# A nanobody against Ureaplasma UU142

The starting design is a nanobody that sets all three CDR loops against a helical surface of its target, the UPF0122 protein UU142 from Ureaplasma.

Target sequence: MLNKNKRWYLIALYDIYQGLLTTKQCEYFNLHYFKDLSFSEIAELKEISKSAISDCLNKVCDQLLKYEQALLIYEKNKKRNDLYTLINDSELVKKLKDI

Starting nanobody: QVQLQESGGGLVQAGGSLRLSCAASERISRFFAMGWYRQAPGKEREFVATIYVTGLTNYADSVKGRFTISRDNAKNTVYLQMNSLKPEDTAVYYCAAMDLDDESDEAYWGQGTQVTVSS

Backbone model:
């Protein structure tokens, strides 16, 4: 349960904040979290050390967490989505999600 | 290594309250998440609550509105405030912590503290 929440939460933050990351950071995040490559597989593919992959991904995840600590976009979206379940107007909900 | 020590368990009547504490041997701000799990006799360990380093909290449906997870970084402690306790909440409660930089996603576990809710 705790480990499922780690992966899921980091992916949710990445969906929000990936525009603030470098192209290389996004590439490594995608390989590990969406393509399910291990650090060893990425290291072999990119011809770099496992520790370099680990350092990069840890920095990316730290940045995502710091962005959320400061901006709270995920938390506020979660609260808004809970409120949307009370609205019986699908077009209004659609417009609200776009802002 | 990381040591987690739970305390605050005990016997309480239904409708009562308890506060569990989980003291860590290291700064808790280093962990991606800390949380509480529980295990009743003859049942599998089940999720209760999580607090992330960001401050986001998550709860099992069975405890929402009754339980509150919180932390005090200065005391290296995570708390579980349990209100409106029911006999179904009777279990051993375990503190868990998860590191961000562990590829295996393994958690550190405490030894557990018994909570018994009498009807």
């Amino acid at each position: 349960m705790l480990n499922k929440n780690k992966r899921w939460y980091l992916i949710a933050l990445y969906d929000i904040y990936q525009g603030l990351l470098t192209t290389k950071q996004c590439e490594y995040f995608n390989l590990h979290y969406f393509k399910d490559l291990s650090f060893s597989e990425i290291a072999e593919l990119k011809e770099i050390s496992k520790s370099a992959i680990s350092d990069c991904l840890n920095k990316v995840c730290d940045q995502l967490l710091k962005y959320e600590q400061a901006l709270l976009i995920y938390e506020k979206n979660k609260k808004r989505n809970d409120l949307y379940t009370l609205i019986n107007d699908s077009e209004l909900v659609k417009k609200l999600k776009d802002i | 290594q990381v040591q987690l020590q739970e305390s605050g368990g005990g016997l309480v009547q239904a409708g009562g309250s308890l506060r569990l504490s989980c003291a860590a041997s290291e700064r808790i701000s280093r962990f991606f998440a800390m949380g509480w799990y529980r295990q009743a006799p003859g049942k599998e360990r089940e999720f209760v609550a999580t607090i992330y380093v960001t401050g986001l909290t998550n709860y099992a449906d069975s405890v929402k509105g009754r339980f509150t997870i919180s932390r005090d970084n200065a005391k290296n402690t995570v708390y579980l405030q349990m209100n409106s306790l029911k006999p179904e909440d009777t279990a051993v409660y375990y503190c868990a912590a998860m590191d961000l930089d562990d590829e295996s996603d393994e958690a550190y576990w405490g030894q557990g503290t018994q909570v018994t809710v009498s009807s």

Numbering is sequential along each chain, not by an antibody scheme. The binder's Phe32 and Leu100 share a largely hydrophobic patch around target Leu10 and Leu65. CDR2 gathers around target Tyr9, CDR3 reaches target Lys6 and Phe39, and framework Tyr37 meets the target's N-terminus.

All structures and binding outcomes here are computed predictions, with no measurements behind them. Each variant is made from the best design so far, called the parent.

## 1. L56G

Leu56 in CDR2 rests against target Tyr9 and Tyr74, and glycine removes its side chain. The predicted effect, relative to the parent, is to reduce binding. No reliable pose emerges. Glycine may leave too little to touch Tyr9, or make the loop too flexible.

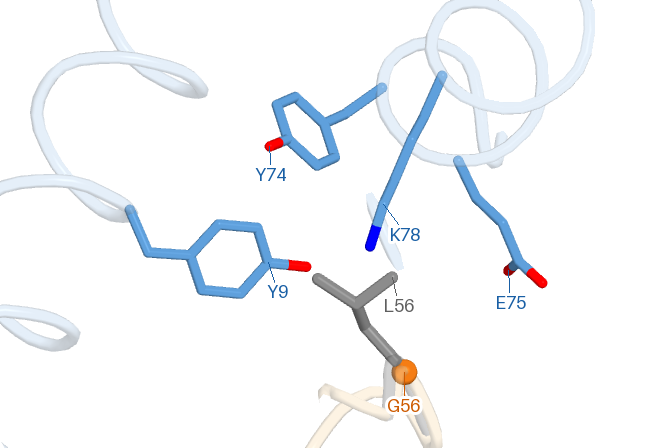
L56G laid onto the parent's pose, with the old side chain gray, the new residue orange, and target Tyr9, Tyr74, Glu75 and Lys78 blue. Only one of the repeated predictions is pictured each time, with dashes for its possible hydrogen bonds; only those that persist from model to model count as bonds in the text.

## 2. E103W

Glu103 in CDR3 lies against target Phe39 and hydrogen-bonds to its backbone. If you put tryptophan here, predicted binding goes down. The new contacts are uncertain, but a bulky ring probably cannot reproduce glutamate's polar interaction.

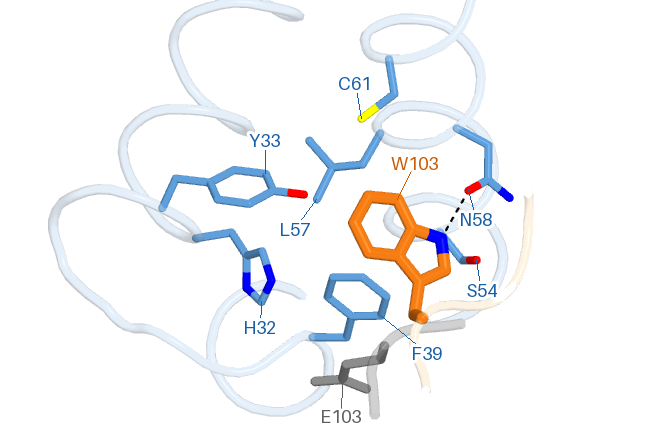
E103W near target Tyr33, Phe39, Ser54 and Leu57.

## 3. L100W

Leu100 in CDR3 touches target Leu10, Cys61, Asp62 and Leu65. Upon the change to tryptophan, the complex is expected to form less readily. The binder cannot be placed with confidence. Tryptophan is also hydrophobic, so size or shape is the likelier difficulty.

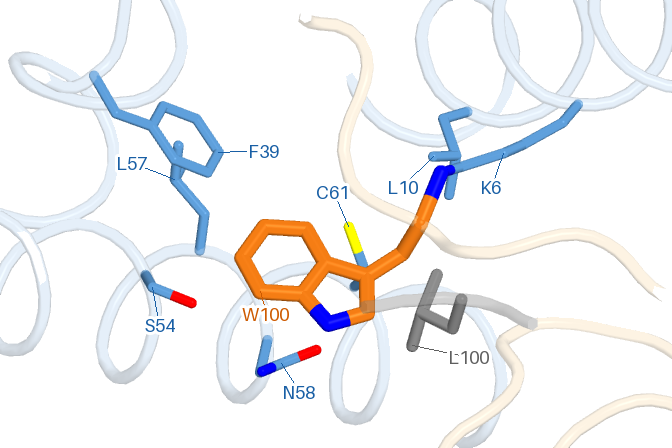
L100W near target Lys6, Leu10, Phe39 and Cys61.

## 4. F32W

Phe32 in CDR1 sits among target Lys6, Tyr9, Leu10 and Leu65, and tryptophan enlarges its ring. Checked in silico, the edit looks like a downgrade. The pose is unresolved, though a site bordered by these residues may lack room for an indole.

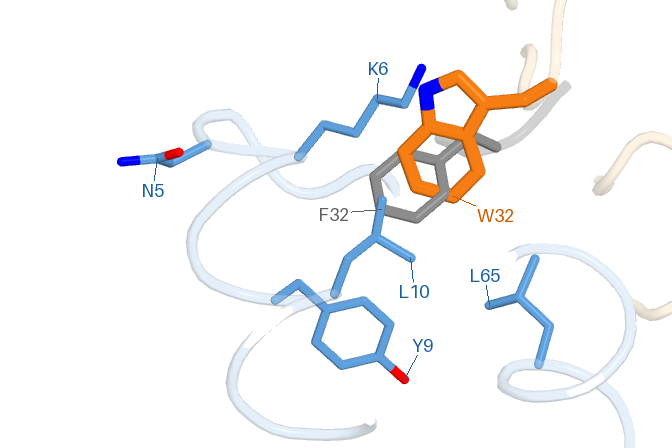
F32W among target Lys6, Tyr9, Leu10 and Leu65.

## 5. L100A

Alanine shortens binder Leu100, which reaches target Leu10, Cys61, Asp62 and Leu65. Applied to the parent, the edit is predicted to disfavor binding. No dependable contacts can be read. Taken with L100W, the result suggests that this parent needs a medium-sized nonpolar side chain here.

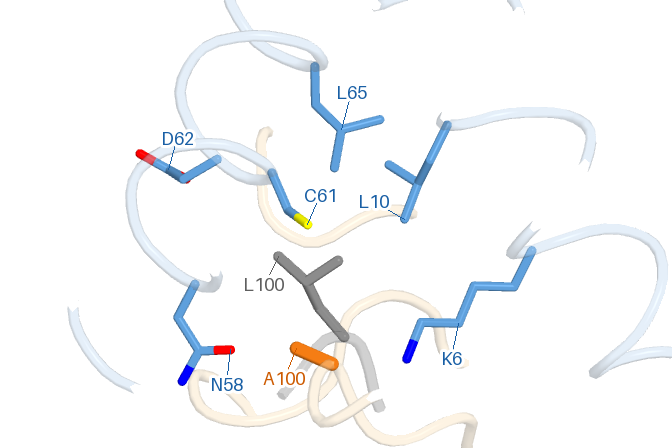
L100A facing target Leu10, Cys61, Asp62 and Leu65.

## 6. T54P

Thr54 in CDR2 hydrogen-bonds to target Tyr9 and also touches Leu65, Glu68 and Gln69. With proline in its place, the modelled complex is likely looser than the parent's. Its geometry is uncertain. Proline removes the hydroxyl and restricts the backbone, and either could matter.

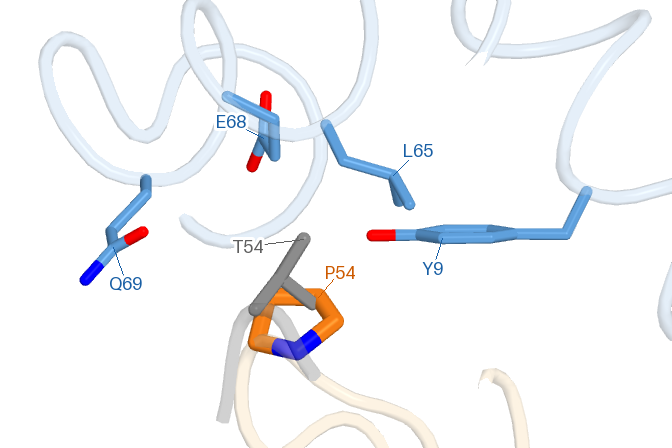
T54P beside target Tyr9, Leu65, Glu68 and Gln69.

## 7. F32Y

Tyrosine adds a hydroxyl to binder Phe32, the ring contacting target Lys6, Tyr9, Leu10 and Leu65. The computed effect is weaker binding. There is no trustworthy pose, but burying a hydroxyl without a hydrogen-bond partner would be a plausible cost.

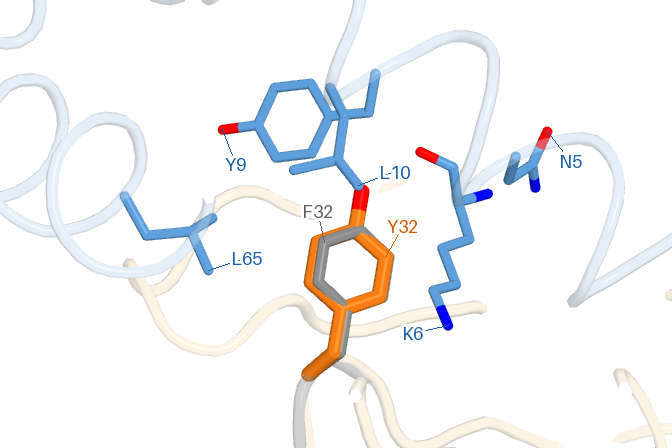
F32Y laid onto the parent's pose, among target Lys6, Tyr9, Leu10 and Leu65.

## 8. V53L

Val53 in CDR2 touches target Leu65, while its backbone hydrogen-bonds to target Gln69. If you lengthen it to leucine, predicted binding falls. The binder finds no clear placement; perhaps the longer side chain pushes the loop off the helix.

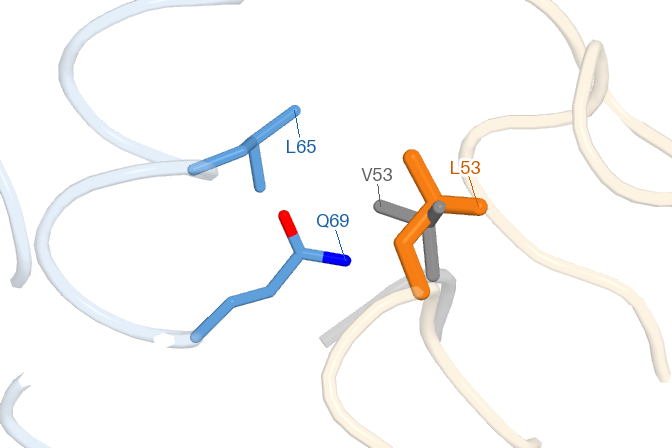
V53L laid onto the parent's pose, beside target Leu65 and Gln69.

## 9. F32G

Glycine deletes the ring that binder Phe32 sets against target Lys6, Tyr9, Leu10 and Leu65. Upon this edit, the complex is predicted to form less readily. No firm pose results, though an unfilled hydrophobic space is a likely cause. Since larger, more polar and absent side chains all lose, phenylalanine seems closely matched to the site.

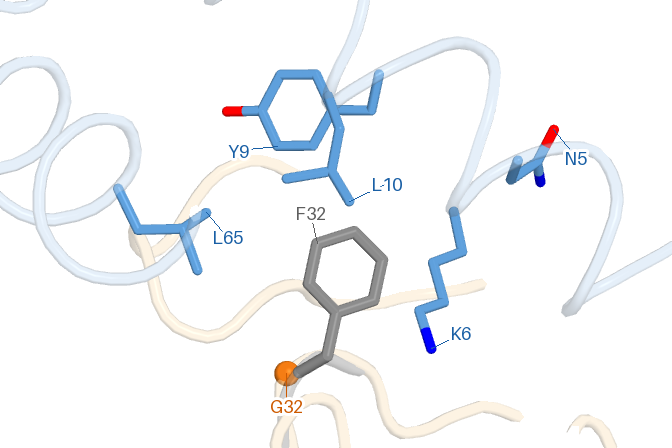
F32G laid onto the parent's pose, facing target Lys6, Tyr9, Leu10 and Leu65.

## 10. T50H

Histidine replaces Thr50, a CDR2 residue touching target Leu2. In silico, this looks like a step down. The new contacts are unknown, but an imidazole ring may crowd the target's N-terminal end.

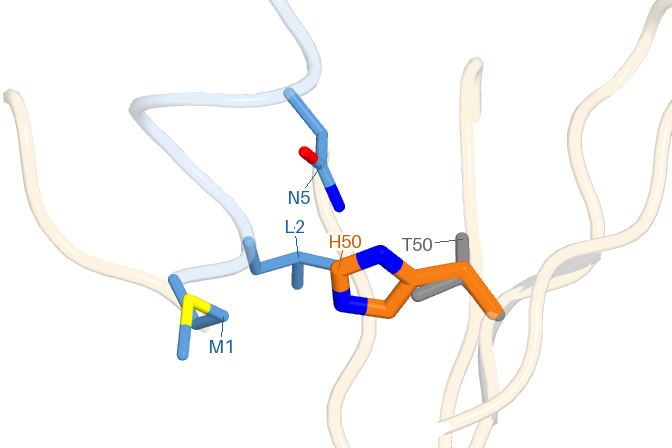
T50H laid onto the parent's pose, near target Met1, Leu2 and Asn5.

## 11. Y52F

Tyr52 in CDR2 lies against target Asn5 and Tyr9, and phenylalanine removes only its hydroxyl. Applied to the parent, the edit disfavors modelled binding. The pose is doubtful. The hydroxyl may have a polar role, although the starting contacts do not show one.

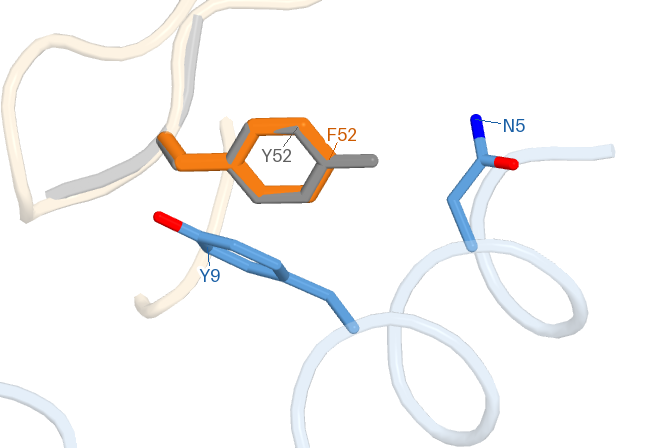
Y52F laid onto the parent's pose, beside target Asn5 and Tyr9.

## 12. N58R

The binder's Asn58, in CDR2, only grazes target Asn5. With arginine there, the complex is predicted to be looser than the parent's. No convincing pose appears, and the slight original contact does not explain the loss.

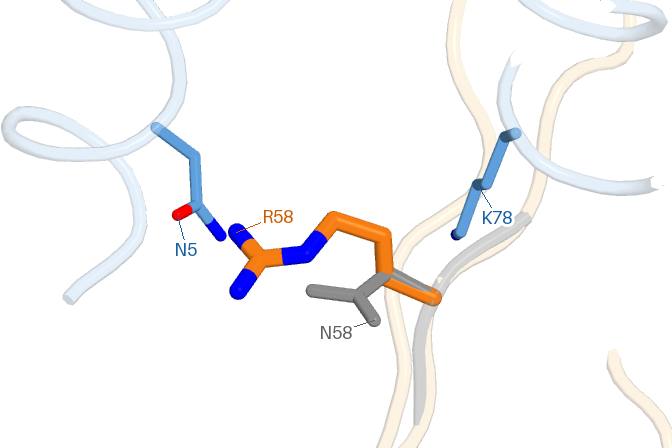
N58R laid onto the parent's pose, near target Asn5 and Lys78.

## 13. D105G

Asp105 in CDR3 touches target Asn3 and forms a salt bridge with target Lys6. What glycine does here is lower predicted binding. The arrangement is uncertain, and either lost charge or added flexibility could be responsible.

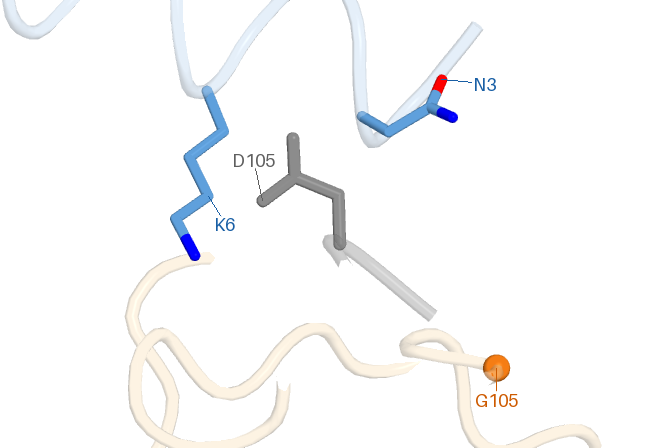
D105G laid onto the parent's pose, near target Asn3 and Lys6.

## 14. D105S

Serine offers a neutral polar group where binder Asp105 meets target Asn3 and Lys6. If you make this edit, computed binding goes down. Again no pose is secure. Both replacements remove the carboxylate, which points to the salt bridge as useful in this parent.

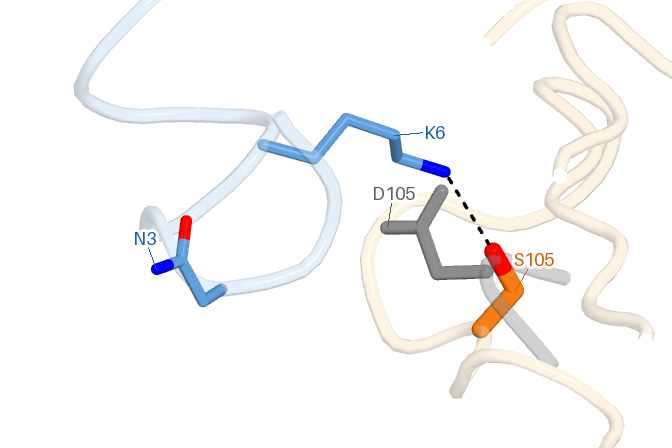
D105S near target Asn3 and Lys6.

## 15. D99A

Asp99 in CDR3 only brushes target Lys6. Upon its replacement by alanine, the complex is expected to form less readily. The variant has no settled pose, and direct contacts offer little explanation. Aspartate might help shape the loop.

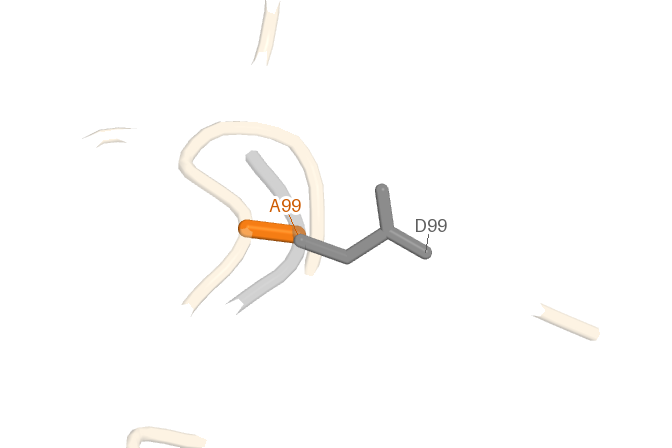
D99A, with no target residue close enough to be drawn.

## 16. L56S

Serine puts a small polar side chain where binder Leu56 meets target Tyr9 and Tyr74. Checked in silico, it looks like an upgrade, and this variant becomes the parent.

Ser56 keeps the Tyr9 contact, gives up Tyr74 and hydrogen-bonds to target Glu75. Elsewhere, hydrogen bonds appear from the binder's Thr57 backbone to target Lys78 and from binder Asp102 to target Tyr33. Binder Ala96 now touches target Leu2, while the Val53 backbone loses its bond to target Gln69. Because glycine fares worse here, removing bulk is evidently not enough. The gain probably comes from a short side chain that can also bond to Glu75.

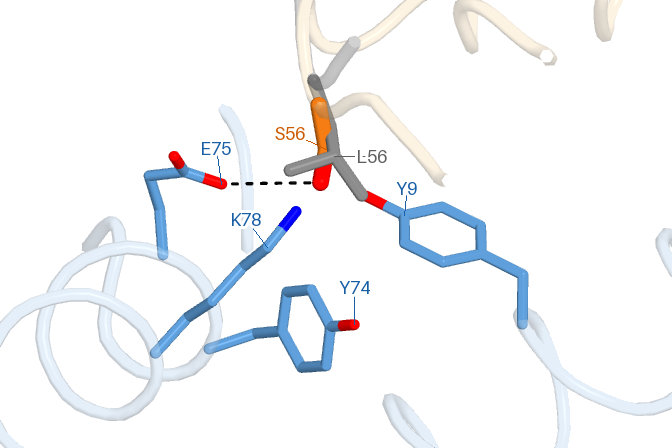
L56S among target Tyr9, Tyr74, Glu75 and Lys78.

## 17. D102V

In the L56S parent, Asp102 of CDR3 hydrogen-bonds to target Tyr33 and leans on target Phe39. Valine is similar in size but nonpolar. Applied to the parent, the edit is predicted to favor binding by a large margin, and it is carried forward.

Val102 gives up the Tyr33 bond and nestles among target Phe39, Leu57, Asn58 and Cys61, with a backbone hydrogen bond to that asparagine. Binder Asp101 also bonds to target Asn58, and binder Phe32 now reaches target Cys61. In exchange, binder Leu100 loses its contact with Cys61 and a backbone bond to target Lys6, and binder Asp105 leaves target Asn3. This mostly nonpolar patch probably suits valine because a carboxylate is costly to take out of water, even when it makes a hydrogen bond.

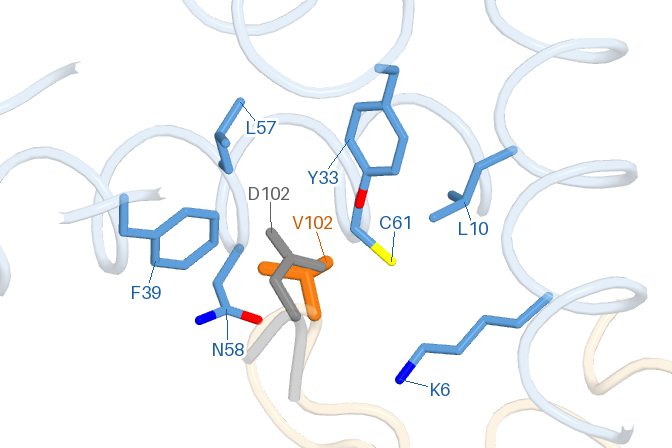
D102V among target Tyr33, Phe39, Leu57, Asn58 and Cys61.

## 18. A33L

Ala33 in CDR1 makes no consistent target contact in the L56S/D102V parent. With leucine there, the modelled complex is likely tighter, and the edit is kept.

Leu33 reaches target Leu2, Asn5 and Lys6, while binder Ala107 loses contact with Leu2. The longer side chain probably fills space that alanine leaves open, covering Leu2 and the nonpolar stem of Lys6.

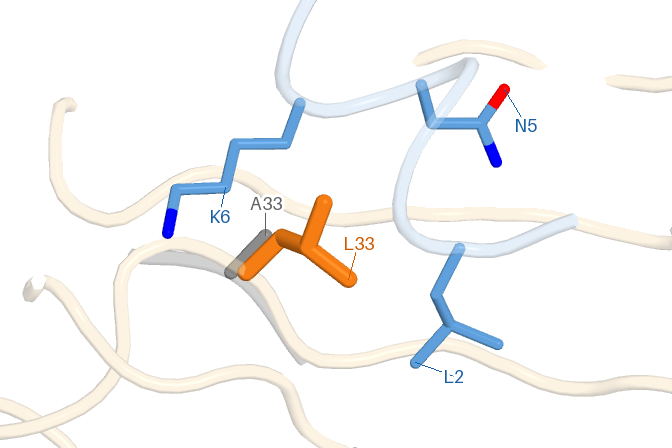
A33L against target Leu2, Asn5 and Lys6.

## What the target wants

The best design is L56S/D102V/A33L. It is predicted to bind far better than the start, and its interface is modelled with confidence.

Final nanobody: QVQLQESGGGLVQAGGSLRLSCAASERISRFFLMGWYRQAPGKEREFVATIYVTGSTNYADSVKGRFTISRDNAKNTVYLQMNSLKPEDTAVYYCAAMDLDVESDEAYWGQGTQVTVSS

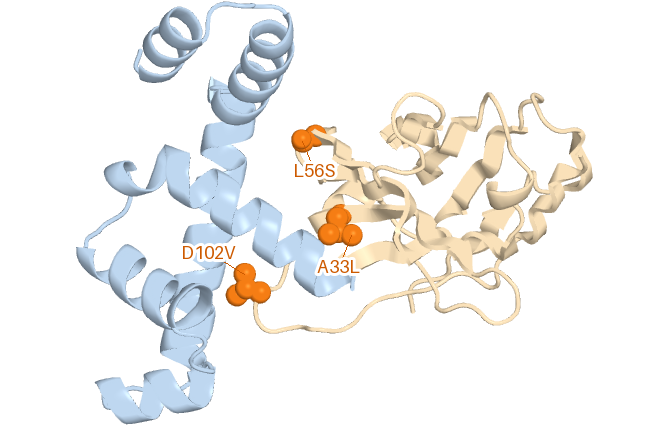
The final complex, with the target pale blue, the binder pale orange and the side chains of L56S/D102V/A33L as orange spheres.

The predictions favor well-fitted nonpolar side chains at the core: binder Phe32 against target Leu10 and Leu65, Leu33 and Met98 against target Leu2 and Lys6, and Val102 against target Phe39, Leu57 and Cys61. Framework Tyr37 and Trp109 also cover target Leu2.

Around that core, they favor polar groups with partners. The binder's Tyr52, Thr54 and Ser56 offer hydroxyls to the target's Asn5 backbone, Tyr9 and Glu75, respectively, and binder Glu103 ends up paired with target Lys50 and Ser54. Binder Thr50, Asn58, Asp99, Leu100 and Asp105 are sensible to keep, although their replacements are compared only with the start.

The predictions argue against extra bulk at binder positions 32, 50, 53, 100 and 103, glycine at 32 or 56, alanine at 100, proline at 54, and loss of the hydroxyl at 52. Charge depends on its surroundings: acidic side chains are preferred at 99, 103 and 105, whereas position 102 does much better with a compact hydrophobic one.